Target, uridine phosphorylase from Spirochaetota: MAFPLTPEKFSSSPFFNPSDFLSYMRSLGALKDEAPPKGVILGYQRSLVRYIMENFSTRESEGYFGRDLHYIDEAWAGNGEIALVSGFGVGAPAAAVMVEELIAWGVGSFVSMGTAGSLRADLPPGSLVLCTSAFRDEGTSRHYIAGSDPALPDPALTRRLATALSNRGLAYAAGPTWTIDAIYRETPLEVMAFRDLGALVVEMEASALFAIAAHRGVPIAACFSVSDTLAELKWRPEFHTETTKEGLEVLFAAAT

Starting minibinder, 63 residues: SKEVRRRFLTFALARLQQEYQRFLIRRAEAGDQGGEAEEKDDKRDRKMKSIMNKTIEELKALN

Predicted structure:
């Protein structure tokens, strides 16, 4: 069955741009004279947010983004040039809306830091994964880029993350991810199929983020700490929650 | 057009309501912080409600 999509969609104007929404918010006084950060770390786990808040000087956005956005007031972060954004939910649609609005506000780059389920026995919980491509098993990315090829992260930003991890002596795997928006329909057959295609982990946002990045011309990269495993074709929940949390902490430290 | 504006404001209100619900959840999880932290939350609550009310009034005016 073919959807009624045409190649013209990708150069056509939508009814509503994220910039229209932000202009409306400005007209209501909801966006103060607050400068957007140059870079954003997208966080999905409260433990990462707590770690950052407990270990670094931060200040909450006073505008529309509010508690969802915290500038990092540290010299190494350019005294607010990097911010943590969280609390927007999980899955491709939620991440897409937040990133679109942040891009329209003026944010210039993104690193997504989340957890992912391992498809491989050699990537136990707490393993670090750097995403080099994402299989688009979700409904968002097809609205941003044509075709069915995997969505790709920004290569320069990805290389910077790889260098940072290596310089810290941190072991990591680099490879594709499987992005799916229907967690209750992950099946053993799909695990085997995506593993055979080279996917290391499964998660819910990466391919959509990379598709938005390609469409908007803004660099986005993604990395993960493994939280659970499907490698034995049975779900094995995280036995060492602290190991997964520590993985997110070292990813944040490496991303600077 | 009126119809395009109505669709946009309906979308905008839904987005604002979603953000307000997230604010309420995070505030409840934080519990009673007292002092300056509670004053910031009260101010943000009033501001978010004001923004949503302005959006609602504009929608009503289009009818």

The site has a hydrophobic patch (target F16, F21, Y24, M25 and L28) and a loop carrying target E62, Y64, R67 and D68. Two binder helices lie across both.

Every structure and binding effect described here is predicted by computer, not measured. Each mutant is compared with the parent sequence, meaning the best design so far. Residues belong to the binder unless marked as the target's.

## Mutant 1

The edits are F to W at position 8, R to K at 26 and T to F at 55. F8 nestles among target F16, D20, F21 and Y24, R26 salt-bridges target D68, and T55 hydrogen-bonds to target Y24.

This binder is predicted to underperform the parent sequence badly. No reliable pose emerges, so crowding around target Y24 is only a guess.

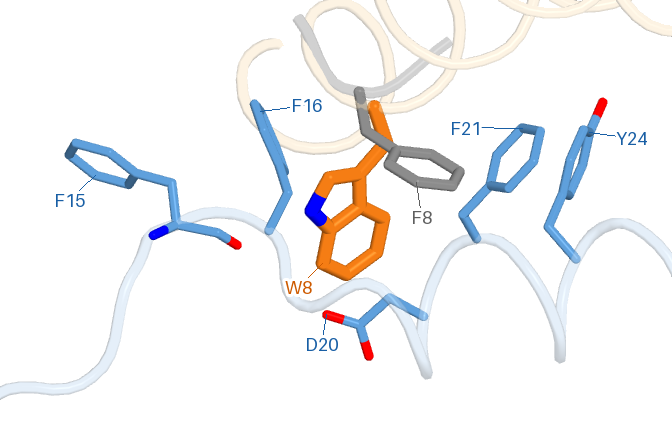
F to W at position 8, overlaid on the parent's pose, with the old side chain gray, the new one orange and target F16, F21 and Y24 among the blue residues. Dashes in these pictures mark polar contacts in a single prediction; the text counts only contacts that most of the models share.

## Mutant 2

F to Y at position 8 comes with D to L at 41. F8 sits in the aromatic patch, and D41 salt-bridges target R67.

The pair is predicted to leave a poorer binder, and its placement is uncertain. Burying a hydroxyl or removing the salt bridge could be responsible.

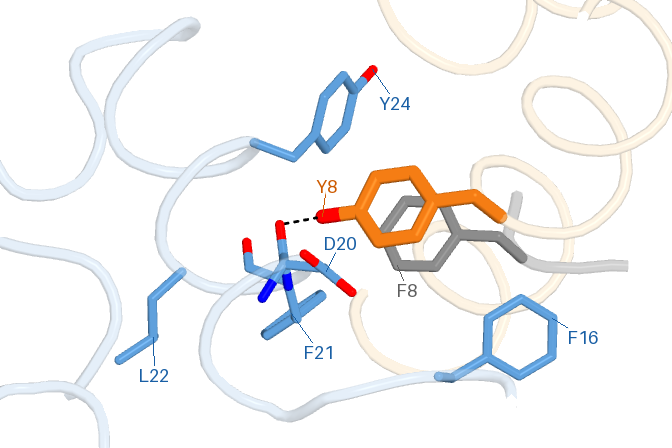
F to Y at position 8, with target F16, D20, F21 and Y24.

## Mutant 3

Here we have R to M at position 7 and R to H at 22. R7 rests on target F16, while R22 hydrogen-bonds to the backbone of target G87 and F88.

Checked in silico, this looks like a wash. M7 makes no lasting contact, but H22 hydrogen-bonds to target D68 and G87, so gains and losses may cancel.

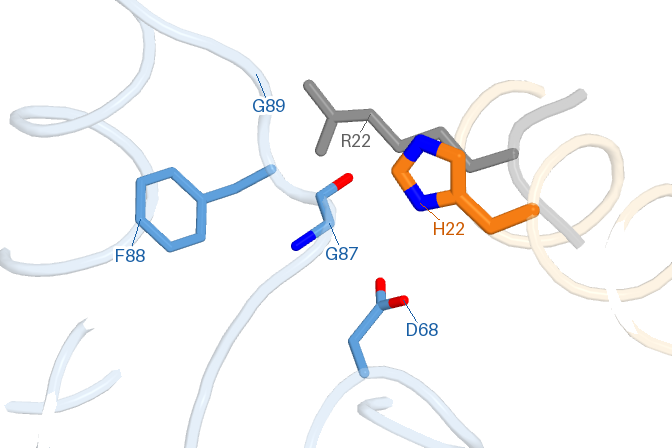
R to H at position 22, with target D68, G87 and F88.

## Mutant 4

R to V at position 27 joins T to R at 55. R27 only grazes target R67, whereas T55 bonds to target Y24.

The modelled binder falls far short of the parent sequence and has no trustworthy pose. As in mutant 1, a bulky residue replaces T55, which suggests limited room there without proving it.

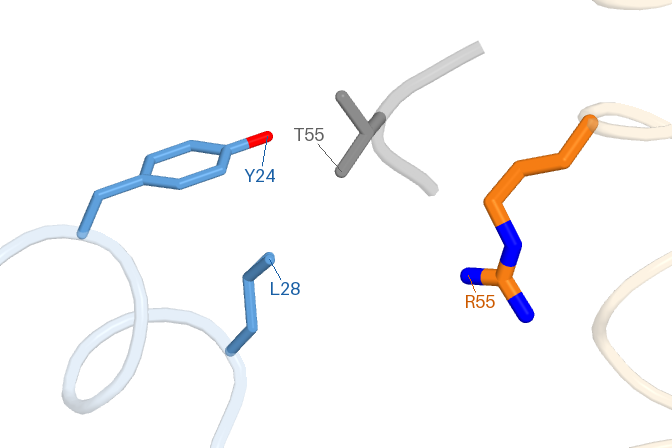
T to R at position 55, overlaid on the parent's pose, with target Y24 and L28.

## Mutant 5

R to E at position 44 reverses the charge of a second-helix residue that hydrogen-bonds to the backbone of target G63.

Predicted binding is essentially unchanged. E44 finds no steady partner, so the original bond probably contributes little.

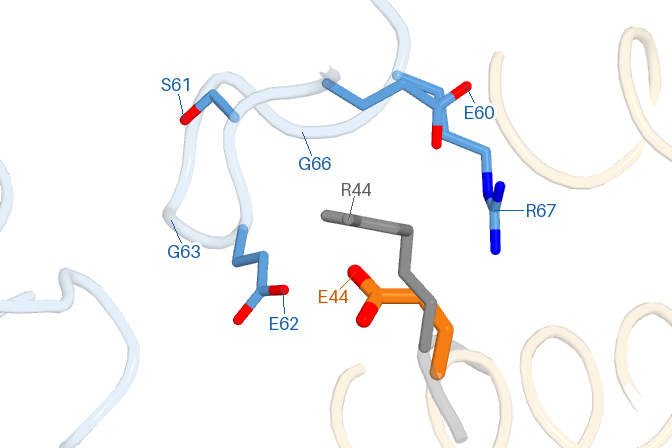
R to E at position 44, with target E60, E62, G63 and R67.

## Mutant 6

R to Y at position 44 replaces the same link to target G63 with an aromatic side chain.

In silico, it looks like a tie. Y44 bonds to the backbone of target Y64 and lies against target G66, apparently an even trade.

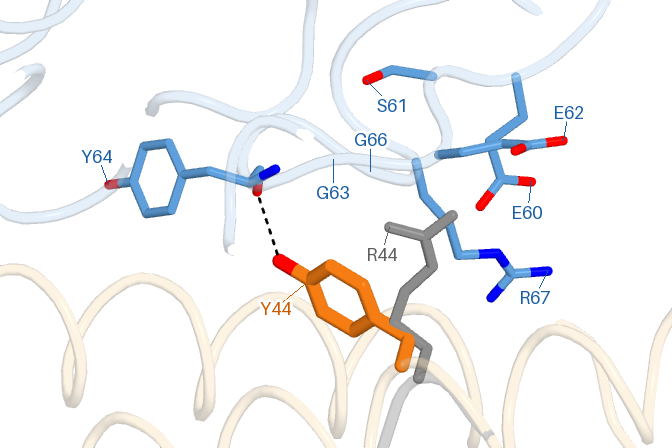
R to Y at position 44, with target G63, Y64 and G66.

## Mutant 7

F to I at position 8, in the aromatic patch, accompanies R to K at 15. R15 lies against target F21 and V97, hydrogen-bonds to target Y64 and salt-bridges target E101.

This binder is expected to underperform the parent sequence. It cannot be placed with confidence, but losing the flat ring or arginine's reach might explain the drop.

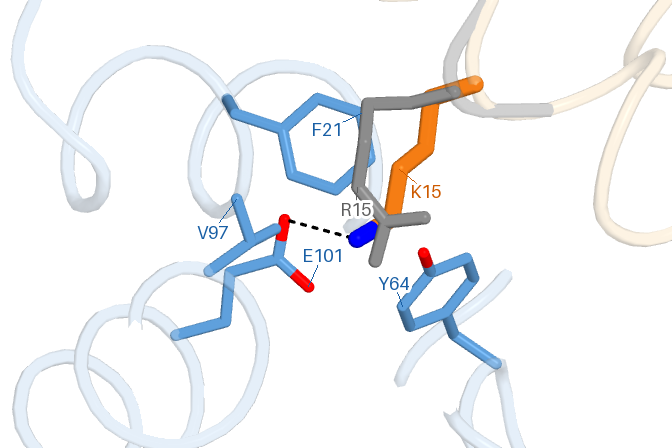
R to K at position 15, with target F21, Y64, V97 and E101.

## Mutant 8

The edits are R to M at position 44 and E to N at 58. R44 bonds to target G63, and E58 brushes target Y24.

They are predicted to leave binding about where it was. M44 skims target E62 and N58 hydrogen-bonds to target Y24, so one modest bond may simply replace another.

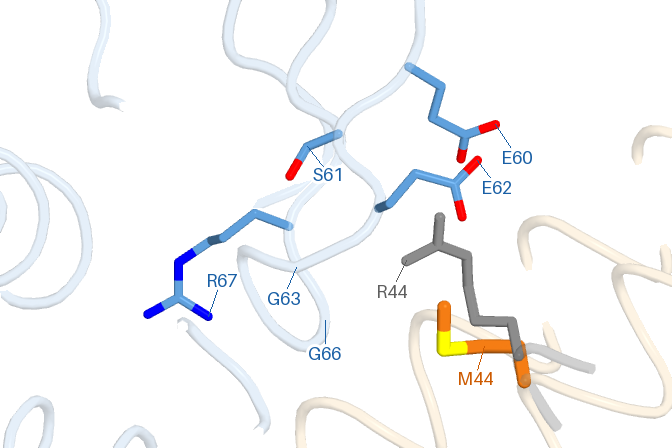
R to M at position 44, with target E62, G63 and R67.

## Mutant 9

E to A at position 19 removes a first-helix carboxylate that lies against target Y64, close to the negative target D68.

Checked in silico, it looks like an upgrade, and it becomes the parent sequence. A19 hardly reaches target Y64, but R22 now settles against target D68 and K40 salt-bridges target E62. Relief of charge repulsion probably outweighs the lost packing.

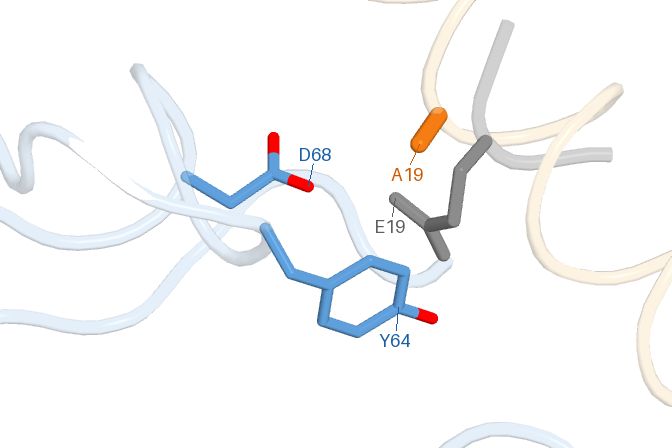
E to A at position 19, with target Y64 and D68.

## Mutant 10

V to W at position 4 enlarges a residue that leans on target F15.

The tryptophan version is predicted to trail the parent sequence. W4 touches both target F15 and F16, so the contacts do not explain the loss.

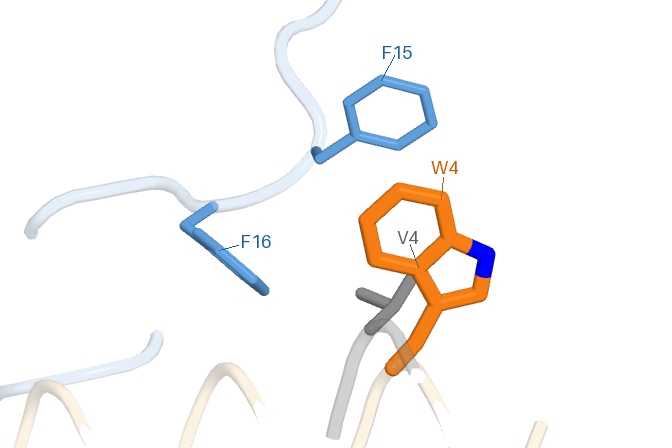
V to W at position 4, with target F15 and F16.

## Mutant 11

A to V at position 12 is paired with R to Y at 44. A12 faces target F21 and Y24. In this parent, R44 salt-bridges target E60 and E62 but sits near the positive target R67.

The pair is predicted to make a better binder, and both edits carry forward. V12 keeps the same aromatic neighbours, while Y44 bonds to the backbone of target Y64 and rests on target G66. Valine may fill the space more snugly. Y44 alone is neutral in mutant 6, but that parent differs, so the credit remains uncertain.

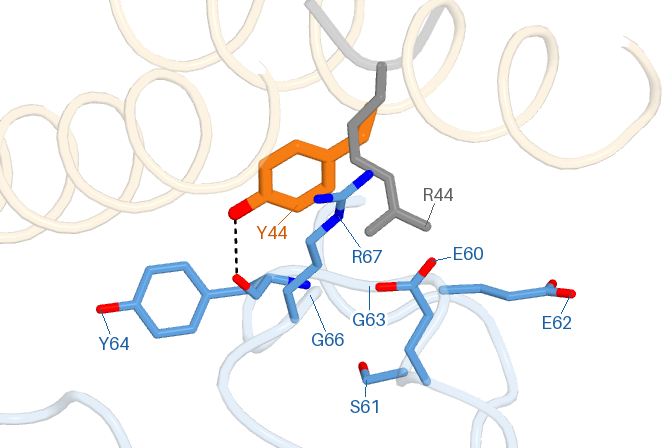
R to Y at position 44, with target E60, E62, Y64 and G66.

## Mutant 12

I to W at position 51 puts a large ring where isoleucine meets target L28 and A30.

Computationally this looks like an upgrade, and W51 is kept. It spreads over target L28, G29, A30 and F65 and hydrogen-bonds to the backbone of target L28. The indole's broad surface likely suits this edge of the patch.

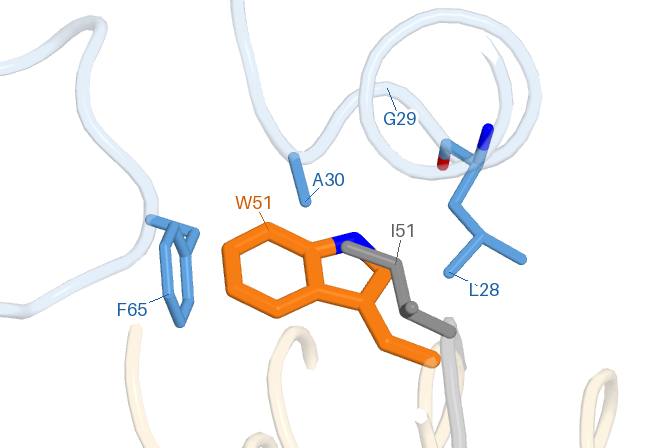
I to W at position 51, with target L28, G29, A30 and F65.

## Mutant 13

This combines F to H at position 11, R to K at 15 and L to T at 16. F11 and R15 touch target F21, R15 also reaches target V97 and E101, and L16 contacts target M25.

The resulting binder is predicted to underperform the parent sequence. K15 retains arginine's partners, but H11 loses steady contact and T16 merely grazes target Y64. Reduced hydrophobic packing is a plausible cause.

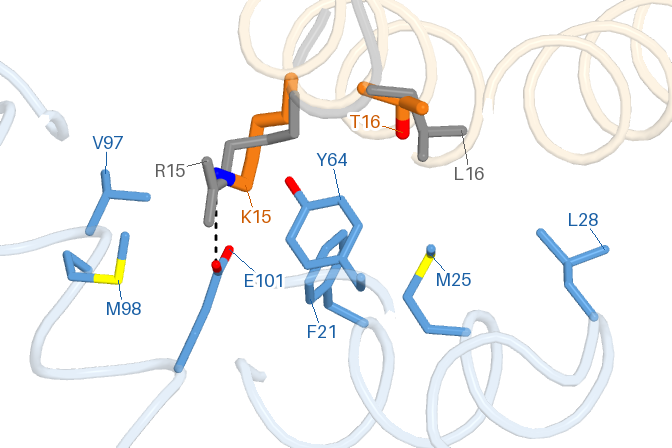
R to K at position 15 and L to T at 16, with target F21, M25, Y64 and E101.

## Mutant 14

The edits are R to Q at position 15, R to Y at 26 and Y to R at 44. R15 and R26 salt-bridge target E101 and D68 respectively, and Y44 bonds to the backbone of target F65 and G66.

Together they are predicted to improve binding, and all three enter the parent sequence. Q15 stays against target F21, Y26 lies along target R67 and hydrogen-bonds to target D68, and R44 bonds to the backbone of target E62, G63 and Y64. A better fit to the loop may repay the lost salt bridges.

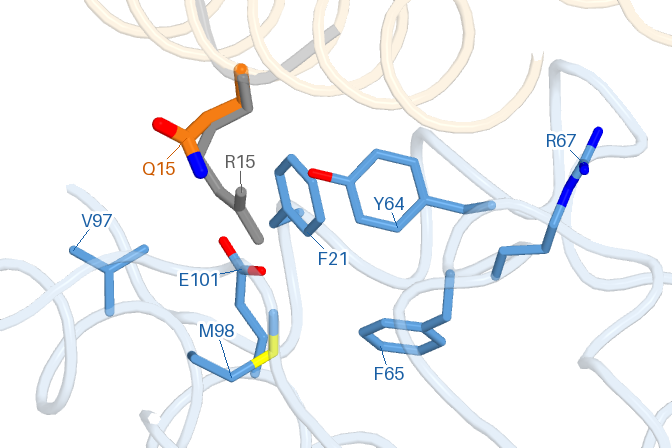
R to Q at position 15, with target F21, V97 and E101.

## Mutant 15

V to F at position 12 comes with R to Y at 22 and D to E at 41. V12 touches target F21 and Y24, while R22 and D41 salt-bridge target D68 and R67 respectively.

In silico, this looks like a downgrade. F12 additionally reaches target M25, L28 and F65, but L16 loses its packing and both salt bridges disappear. The ring may displace its neighbour, or the missing charge pairs may matter more.

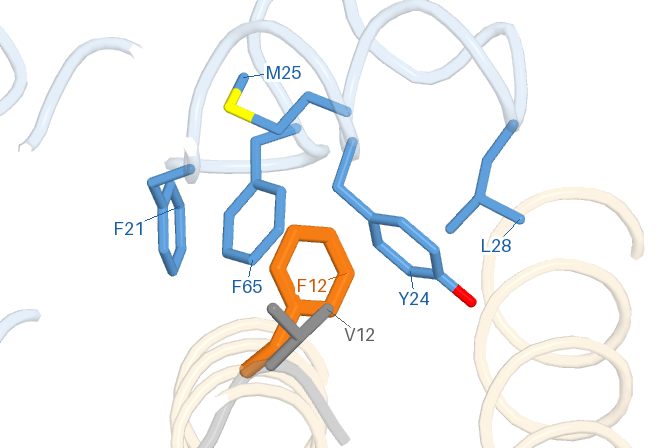
V to F at position 12, with target F21, Y24, M25, L28 and F65.

## Mutant 16

The edits are R to K at position 5, R to Y at 27 and A to G at 30. R5 brushes target Y24, and the other two skim target R67.

This binder is predicted to fall behind the parent sequence. None of the new residues holds a contact, though so little is lost that contacts hardly explain it. Glycine might destabilize the helix.

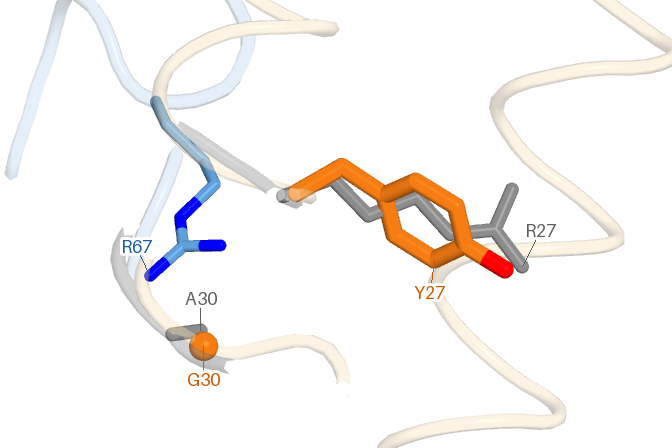
R to Y at position 27 and A to G at 30, with target R67.

## What the predictions favor

The best design is mutant 14: SKEVRRRFLTFVLAQLQQAYQRFLIYRAEAGDQGGEAEEKDDKRDRKMKSWMNKTIEELKALN

It differs from the start by V12, Q15, A19, Y26 and W51, with position 44 back at arginine. It is predicted to bind far better than the start, with a confidently modelled interface.

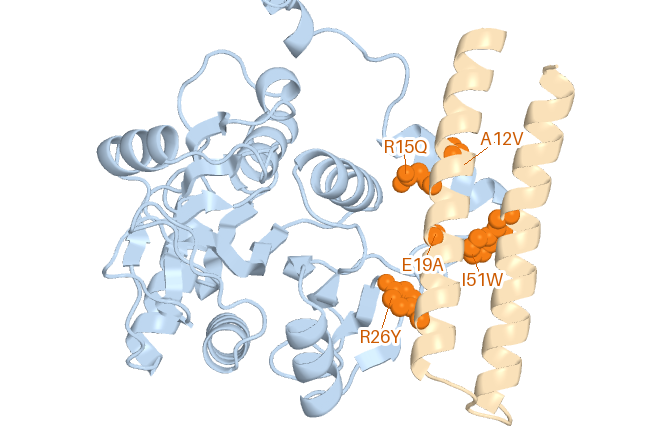
The final complex, with the target pale blue, the binder pale orange and side chains that differ from the start as orange spheres.

On the hydrophobic patch, the predictions favor fitted nonpolar side chains: phenylalanine at position 8 and valine at 12 against target F21 and Y24, leucine at 16 against target M25, and tryptophan at 51 over target L28. A small hydrogen-bonding threonine appears to suit position 55.

Along the loop, they favor a small neutral residue at 19, with R22 and Y26 engaging target D68 and D41 pairing with target R67. Position 44 tolerates varied chemistry, and position 15 can do without its charge.

Avoid an acid at 19 and tryptophan at 4. Replacing F8 or D41, enlarging T55, making L16 polar or putting a ring at 12 also looks unfavorable, although those warnings come only from combined edits.